Scientist: The target is a DUF1893 domain-containing protein from Eubacteriales: MINDLAKAKNILNSGNYTCVLSRHDSIYTSAERSVKPLVVWLECEENFKDFCAADKVVGKATAFLYVLLGVKSVYAHVISKSAMQVLIENHIATEYGELVENIINRQGDGICPFEAAVLDVTEPVTAYKTIRRKMSEM

The starting nanobody, numbered sequentially like the target, is: EVQLVESGGGLVQPGGSLRLSCAASGYTVSDRYNGWYRQAPGKGREFVAAIRSDGSTNYADSVKGRFTISRDNSKNTVYLQMNSLRAEDTAVYYCAAGSPLYEYGLYWGQGTQVTVSS

Backbone model:
Amino acid sequence: MINDLAKAKNILNSGNYTCVLSRHDSIYTSAERSVKPLVVWLECEENFKDFCAADKVVGKATAFLYVLLGVKSVYAHVISKSAMQVLIENHIATEYGELVENIINRQGDGICPFEAAVLDVTEPVTAYKTIRRKMSEM
Amino acid sequence: EVQLVESGGGLVQPGGSLRLSCAASGYTVSDRYNGWYRQAPGKGREFVAAIRSDGSTNYADSVKGRFTISRDNSKNTVYLQMNSLRAEDTAVYYCAAGSPLYEYGLYWGQGTQVTVSS
Repeated sequence: MINDLAKAKNILNSGNYTCVLSRHDSIYTSAERSVKPLVVWLECEENFKDFCAADKVVGKATAFLYVLLGVKSVYAHVISKSAMQVLIENHIATEYGELVENIINRQGDGICPFEAAVLDVTEPVTAYKTIRRKMSEM
Repeated sequence: EVQLVESGGGLVQPGGSLRLSCAASGYTVSDRYNGWYRQAPGKGREFVAAIRSDGSTNYADSVKGRFTISRDNSKNTVYLQMNSLRAEDTAVYYCAAGSPLYEYGLYWGQGTQVTVSS
């Protein structure tokens, strides 16, 4: 039986998706960047209990959102040290292609605003509120 | 494993110059994003300059015209030439390198202190 994490990874690698969530026959995908798809799913009150997620880039902000979505495991092409800590502390099984120290902005000329916004945050609900406020300012 | 070792920091008077070096190992500097960031006491780390694999460069507005990023592929080293230094340039300067899987996922060096003081 192909497990859901392997399925999510295969779908992620085969298309232009930024994240893929899978549980049995239920598959959710997005090509949106950064925190946007996860925030949208949380705003729609989606619950992904027992889903496995595959994601291209997981920073601390995204890690908190996966905790709130309730996924059981995450594979990340690239994950930051703080993101891995968040997932492990919240009992989410974590696999990755590469561990990096920080995620910067997509222009390569500054700090990632979502990573900066959650730098000192420790609670997922607080992170979600902070991320939404930062999104409204952008 | 990527390693970045900065050198060339020190004490310099306003108007002076310094050249920072970042010796890289574990990757080829021409294959990735390389950058310089700085952190003054009590402040967050801020962008200074970057050079991408294609050779294009970018600078923070506060250093444009005074600082030049460059690389020497034969020495696998990235440089930051800092001219017309000001007191507000005082900071720890960090070399950065992008990951192969995501260019804006960064590794950092340990930093080198630059102090501009009369």

All structures and effects on binding here are computed, not measured.

What happens with Y33F and L106P together? Binder Y33 rests against target I104 and G108 and hydrogen-bonds to the G108 backbone. Binder L106 touches target I104 and pairs its backbone with those of E101 and N102.

Colleague: Predicted affinity falls sharply, and no reliable complex emerges. Phenylalanine lacks the hydroxyl and proline the backbone NH, so either could break a hydrogen bond, but this variant cannot separate them.

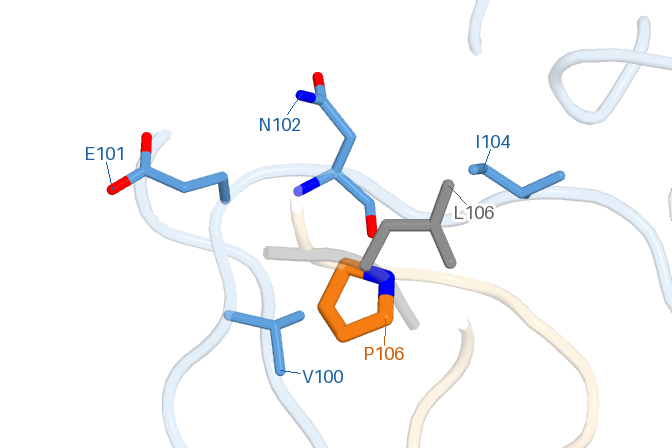
L106P is shown by target V100, E101, N102 and I104, with the old side chain gray, the new one orange and target residues blue. Dashes in these pictures mark polar contacts in a single prediction; only those that persist from model to model count as bonds in the text.

Scientist: What about Y104F? Binder Y104 makes a backbone hydrogen bond with target I104 and lies against I104, R106, Q107 and G108.

Colleague: Predicted affinity is about unchanged, so the starting sequence remains the working design. Phenylalanine keeps those contacts, suggesting that the hydroxyl adds little in this setting.

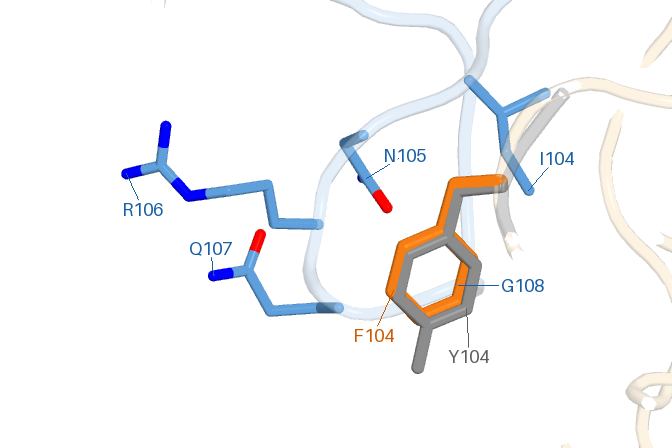
Y104F is shown with target I104 through G108.

Scientist: Binder R52, in CDR2, hydrogen-bonds to the backbone of target Q107. How does R52D fare?

Colleague: It is much less likely to bind, by the model, and has no dependable placement. Aspartate is short and cannot donate that bond, which may explain the loss.

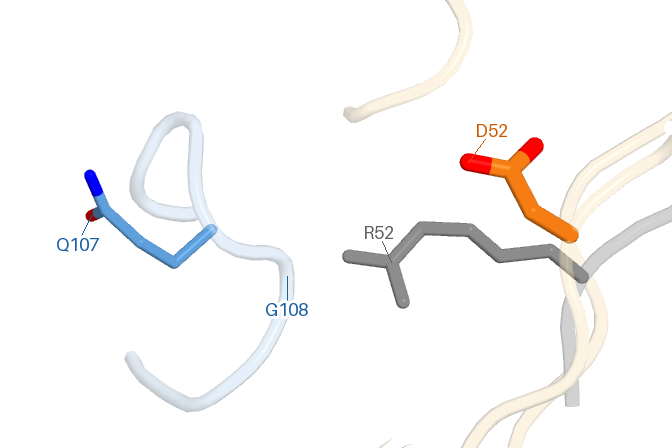
R52D is shown with target Q107 and G108.

Scientist: And A50N, in the same loop? The alanine only grazes target G108.

Colleague: Predicted affinity rises, and this becomes the working design. Asparagine hydrogen-bonds to the G108 backbone, which probably outweighs the loss of a bond between binder N58 and target D109.

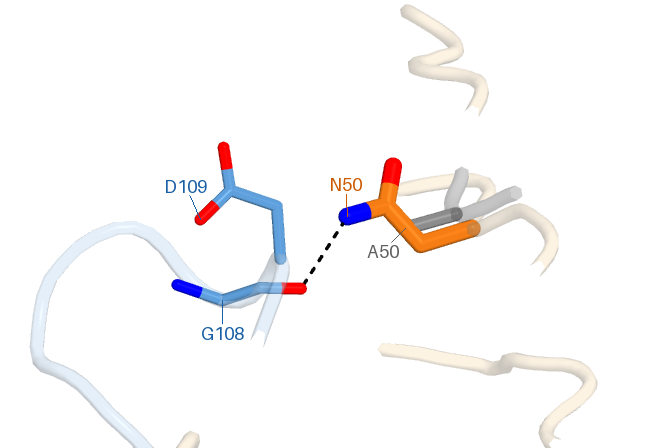
A50N is shown with target G108 and D109.

Scientist: What does L106F do, where the leucine touches target I104 and pairs with the strand at E101 and N102?

Colleague: A far weaker binder is expected, with no trustworthy structure for the complex. The ring may be too bulky to let the backbones pair.

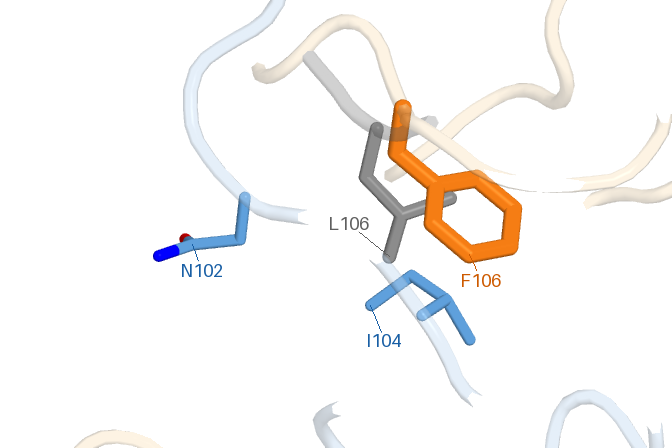
L106F is shown with target N102 and I104.

Scientist: How about R52S, replacing the arginine that bonds to the target Q107 backbone?

Colleague: Predicted affinity drops steeply, and the binder's placement is uncertain. Since neutral serine also fares badly, aspartate's negative charge is probably not the whole explanation. Arginine's reach or positive charge seems to matter.

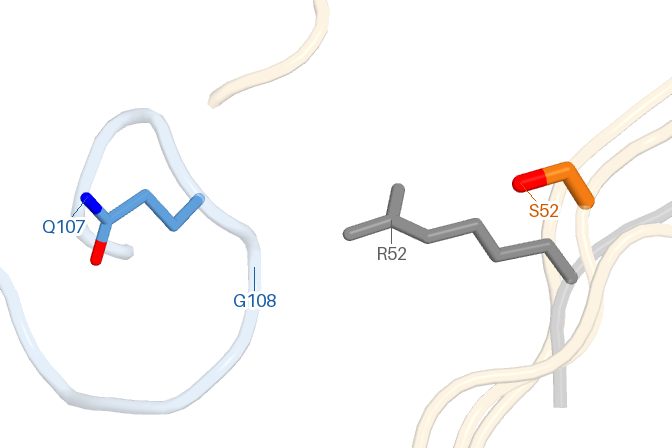
R52S is shown with target Q107 and G108.

Scientist: In CDR3, binder P100 sits against target E98. What comes of P100E?

Colleague: The variant is more likely to bind, by the model, so P100E joins A50N in the working design. Its backbone now hydrogen-bonds to E98. Replacing proline frees a backbone NH, plausibly worth more than the cost of bringing two negative charges close.

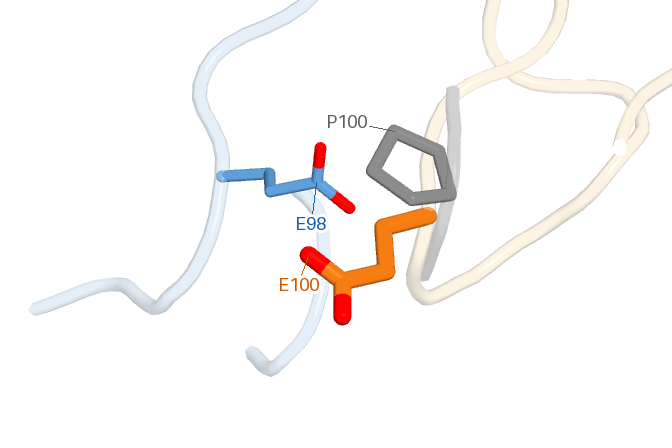
P100E is shown with target E98.

Scientist: What does Y104F do in this design? The tyrosine has its backbone bond with target I104 and touches I104, R106 and G108.

Colleague: Here predicted affinity falls greatly. The backbone bond survives, but the ring now meets target R33 and V57. Binder S99 loses its bond to target E98, and binder L101 its packing against G97 and E98. The loop seems to settle differently, so a substitution tolerated in one background can be costly in another.

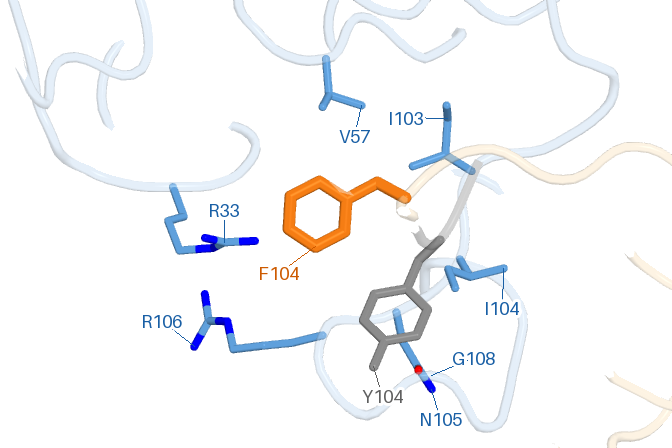
Y104F is shown with target R33, V57, I103 through R106, and G108.

Scientist: Binder S99 hydrogen-bonds to target E98. What follows from S99V?

Colleague: Binding becomes much less likely, by the model, which finds no convincing arrangement. Valine removes the hydroxyl, and its branching may crowd the site.

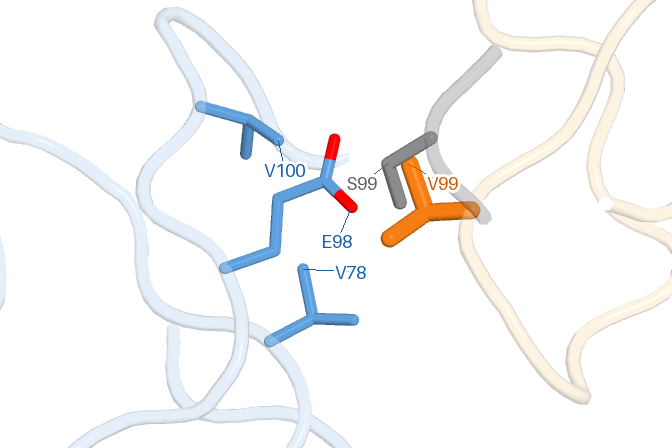
S99V is shown with target V78, E98 and V100.

Scientist: And L106Y, at the leucine that lies along target E101, N102 and I104?

Colleague: This is expected to be a far weaker binder, and its contacts cannot be assigned reliably. Together with phenylalanine, it suggests that an aromatic ring does not fit here.

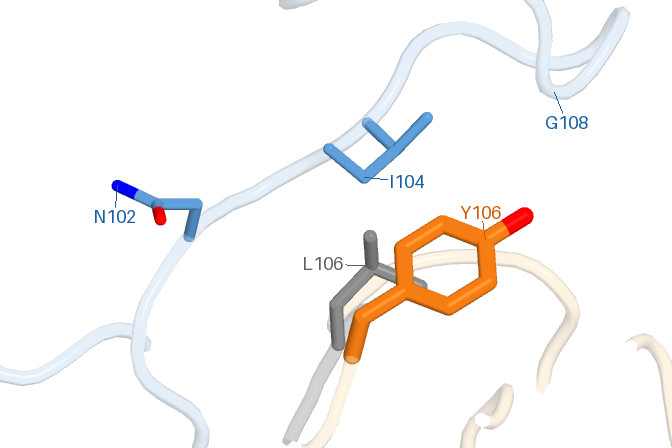
L106Y is shown with target N102, I104 and G108.

Scientist: Binder G105 only brushes target V100, N102 and I103. What about G105W?

Colleague: Predicted affinity plunges, leaving no credible complex. The glycine lies between two residues that pair with the target backbone, where there is probably no room for tryptophan.

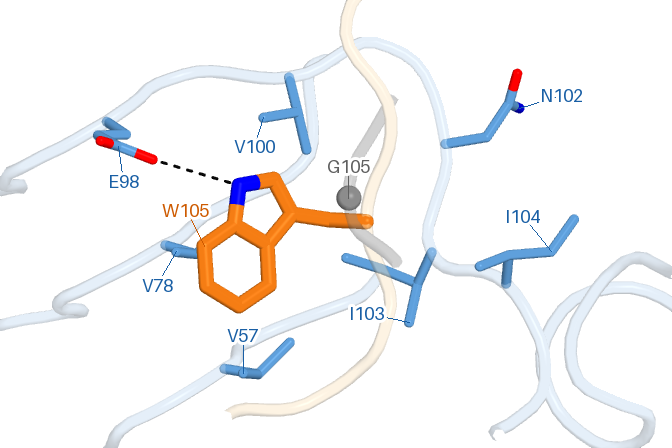
G105W is shown with target V57, V78, E98, V100 and N102 through I104.

Scientist: In CDR1, how does Y33V fare? The tyrosine covers target I104 and G108 and bonds to the G108 backbone.

Colleague: By the model, it is far less likely to bind and has no settled position. Valine has neither the ring nor the hydroxyl, so it probably gives up both packing and hydrogen bonding.

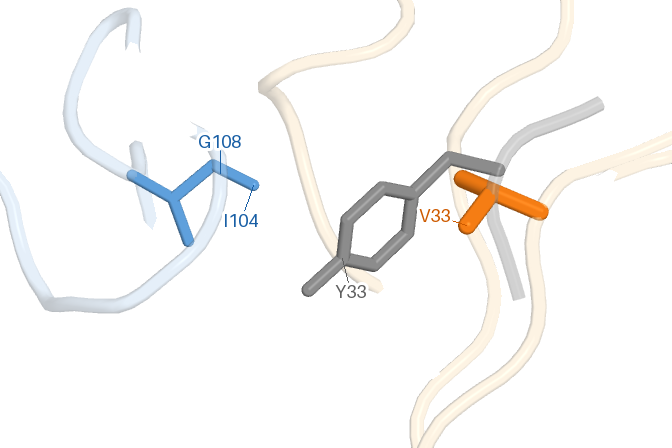
Y33V is shown with target I104 and G108.

Scientist: What about N58D with L106V? In the working design, binder N58 again bonds to target D109, while binder L106 touches target I104 and pairs with E101 and N102.

Colleague: A stronger binder is expected, and both substitutions enter the working design. The aspartate makes no lasting target contact. Valine keeps the leucine's contacts and adds packing against N102. Binder framework residue Y37 now meets target I104, G110 and I111, though binder L101 loses contact with target H77. The smaller valine may let the framework approach, but neither substitution can be credited alone.

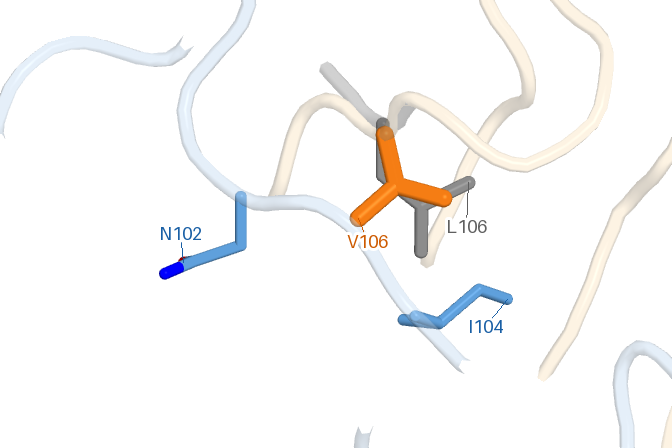
L106V is shown with target N102 and I104.

Scientist: Binder Y102 leans on target V57 and V78. What does Y102V do?

Colleague: Predicted affinity falls. Valine touches the same residues, but binder Y37 loses target I104, among other shifts. The larger ring may fill this hydrophobic patch better.

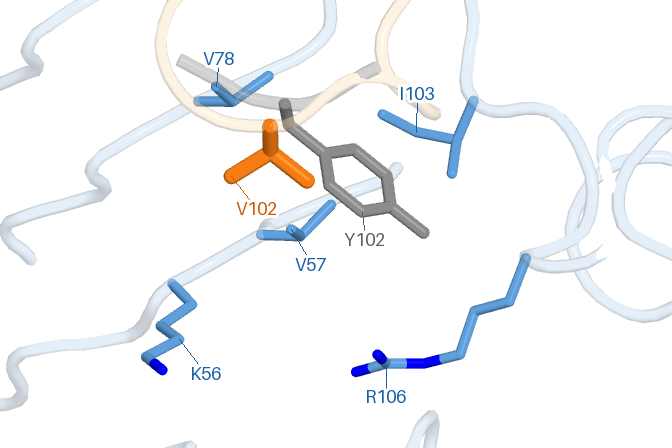
Y102V is shown with target K56, V57, V78, I103 and R106.

Scientist: And S99T? The serine now rests against target E98.

Colleague: That is expected to be a much weaker binder. Threonine touches target V78, E98 and V100, but binder Y37 loses target I104 and I111, and binder Y107 loses a bond to the target L99 backbone. As with valine, a branched side chain may wedge the loop out of place.

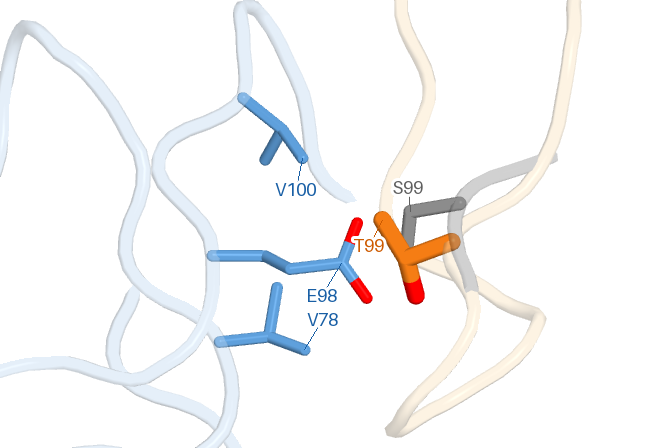
S99T is shown with target V78, E98 and V100.

Scientist: Binder L101 touches target G97 and E98, and its backbone bonds to E98. How does L101E compare?

Colleague: It is less likely to bind, by the model. Glutamate keeps the backbone bond and gains a hydrogen bond to target H77, but the leucine's packing is gone, and binder Y37 loses target I104 and I111. The new bond apparently does not repay those losses.

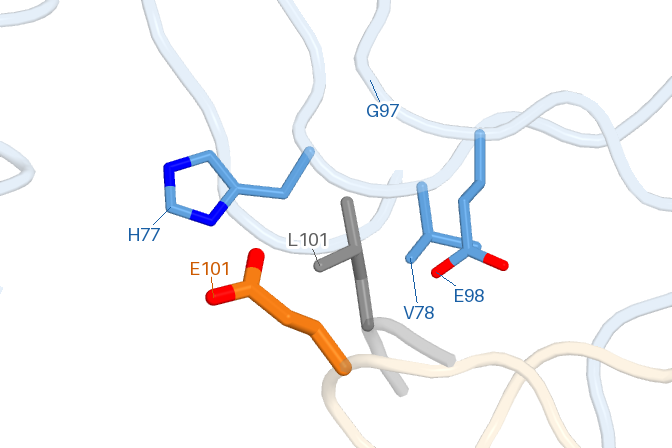
L101E is shown with target H77, V78, G97 and E98.

Scientist: What about E100R, where the binder's glutamate bonds through its backbone to target E98?

Colleague: Predicted affinity falls a long way. The backbone bond persists, but it is binder R32, rather than the new arginine, that forms a salt bridge with E98. Binder Y37, S99 and L101 lose packing against target I104, E98 and G97, respectively. That rearrangement may contribute, though the contacts do not clearly explain so large a drop.

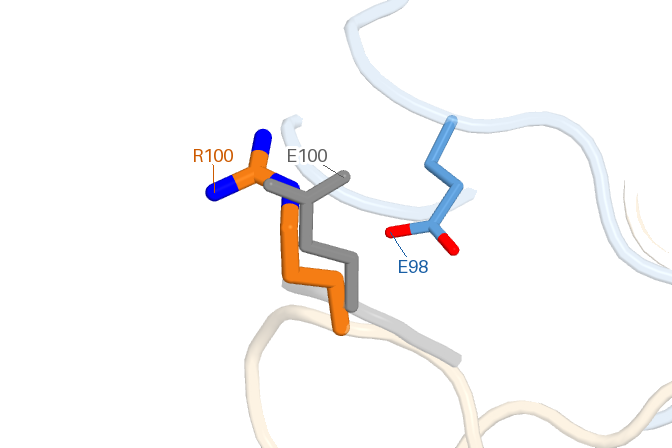
E100R is shown with target E98.

Scientist: And L101E with V106I? The leucine contacts target G97 and E98. The valine touches target N102 and I104 and pairs with the backbone of target E101 and N102.

Colleague: A far weaker binder is expected. Both positions keep their backbone bonds, but glutamate lacks the leucine's packing and isoleucine no longer rests against N102. Binder Y107 also loses its bond to target L99, and binder W108 its contact with target I104. Since L101E alone costs less, isoleucine's extra bulk probably adds to the harm.

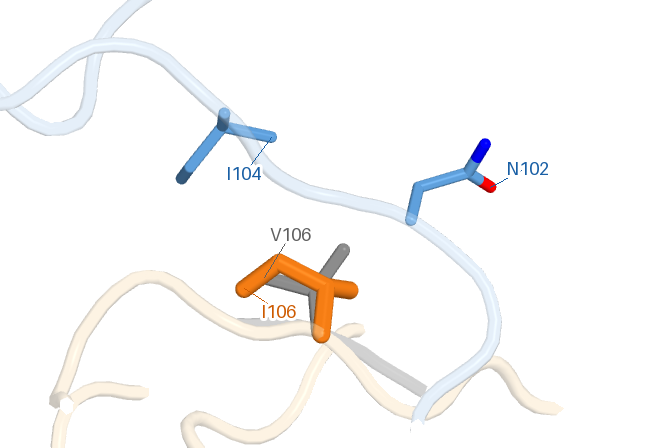
V106I is shown with target N102 and I104.

Scientist: Which design is best overall?

Colleague: The working design with A50N, N58D, P100E and L106V, predicted to bind far better than the start: EVQLVESGGGLVQPGGSLRLSCAASGYTVSDRYNGWYRQAPGKGREFVANIRSDGSTDYADSVKGRFTISRDNSKNTVYLQMNSLRAEDTAVYYCAAGSELYEYGVYWGQGTQVTVSS

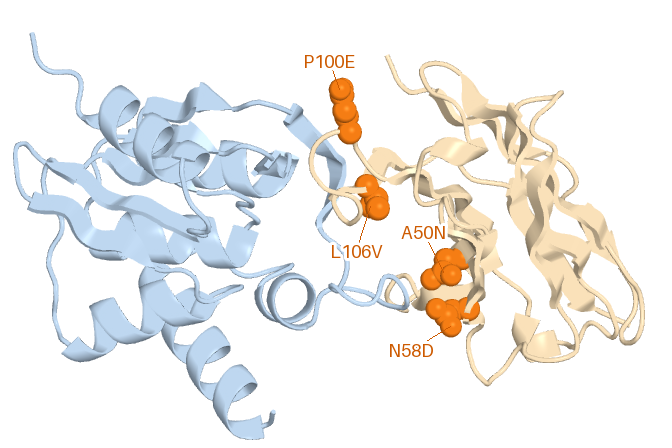
The whole final complex is shown with the target pale blue, the binder pale orange and side chains that differ from the start as orange spheres.

Scientist: What does this target want from a binder?

Colleague: The predictions favor a CDR3 that runs along the target's strand, with binder positions 104 and 106 bonding to the backbone of target E101, N102 and I104. Target E98 is held by the backbone of binder E100 and L101 and by binder Y107. Binder Y33, Y37, Y104, V106 and W108 surround target I104, while binder Y102 covers target V57 and V78. The target loop at Q107 and G108 suits hydrogen-bonding side chains, supplied by binder Y33, N50 and R52.

Within the binder, they also favor small residues at 99 and 105, leucine at 101, tyrosines at 102 and 104, and a compact aliphatic side chain at 106. They argue against branching at 99, arginine at 100, glutamate at 101, bulky rings at 105 or 106, and shortening the side chains at 33, 52 or 102.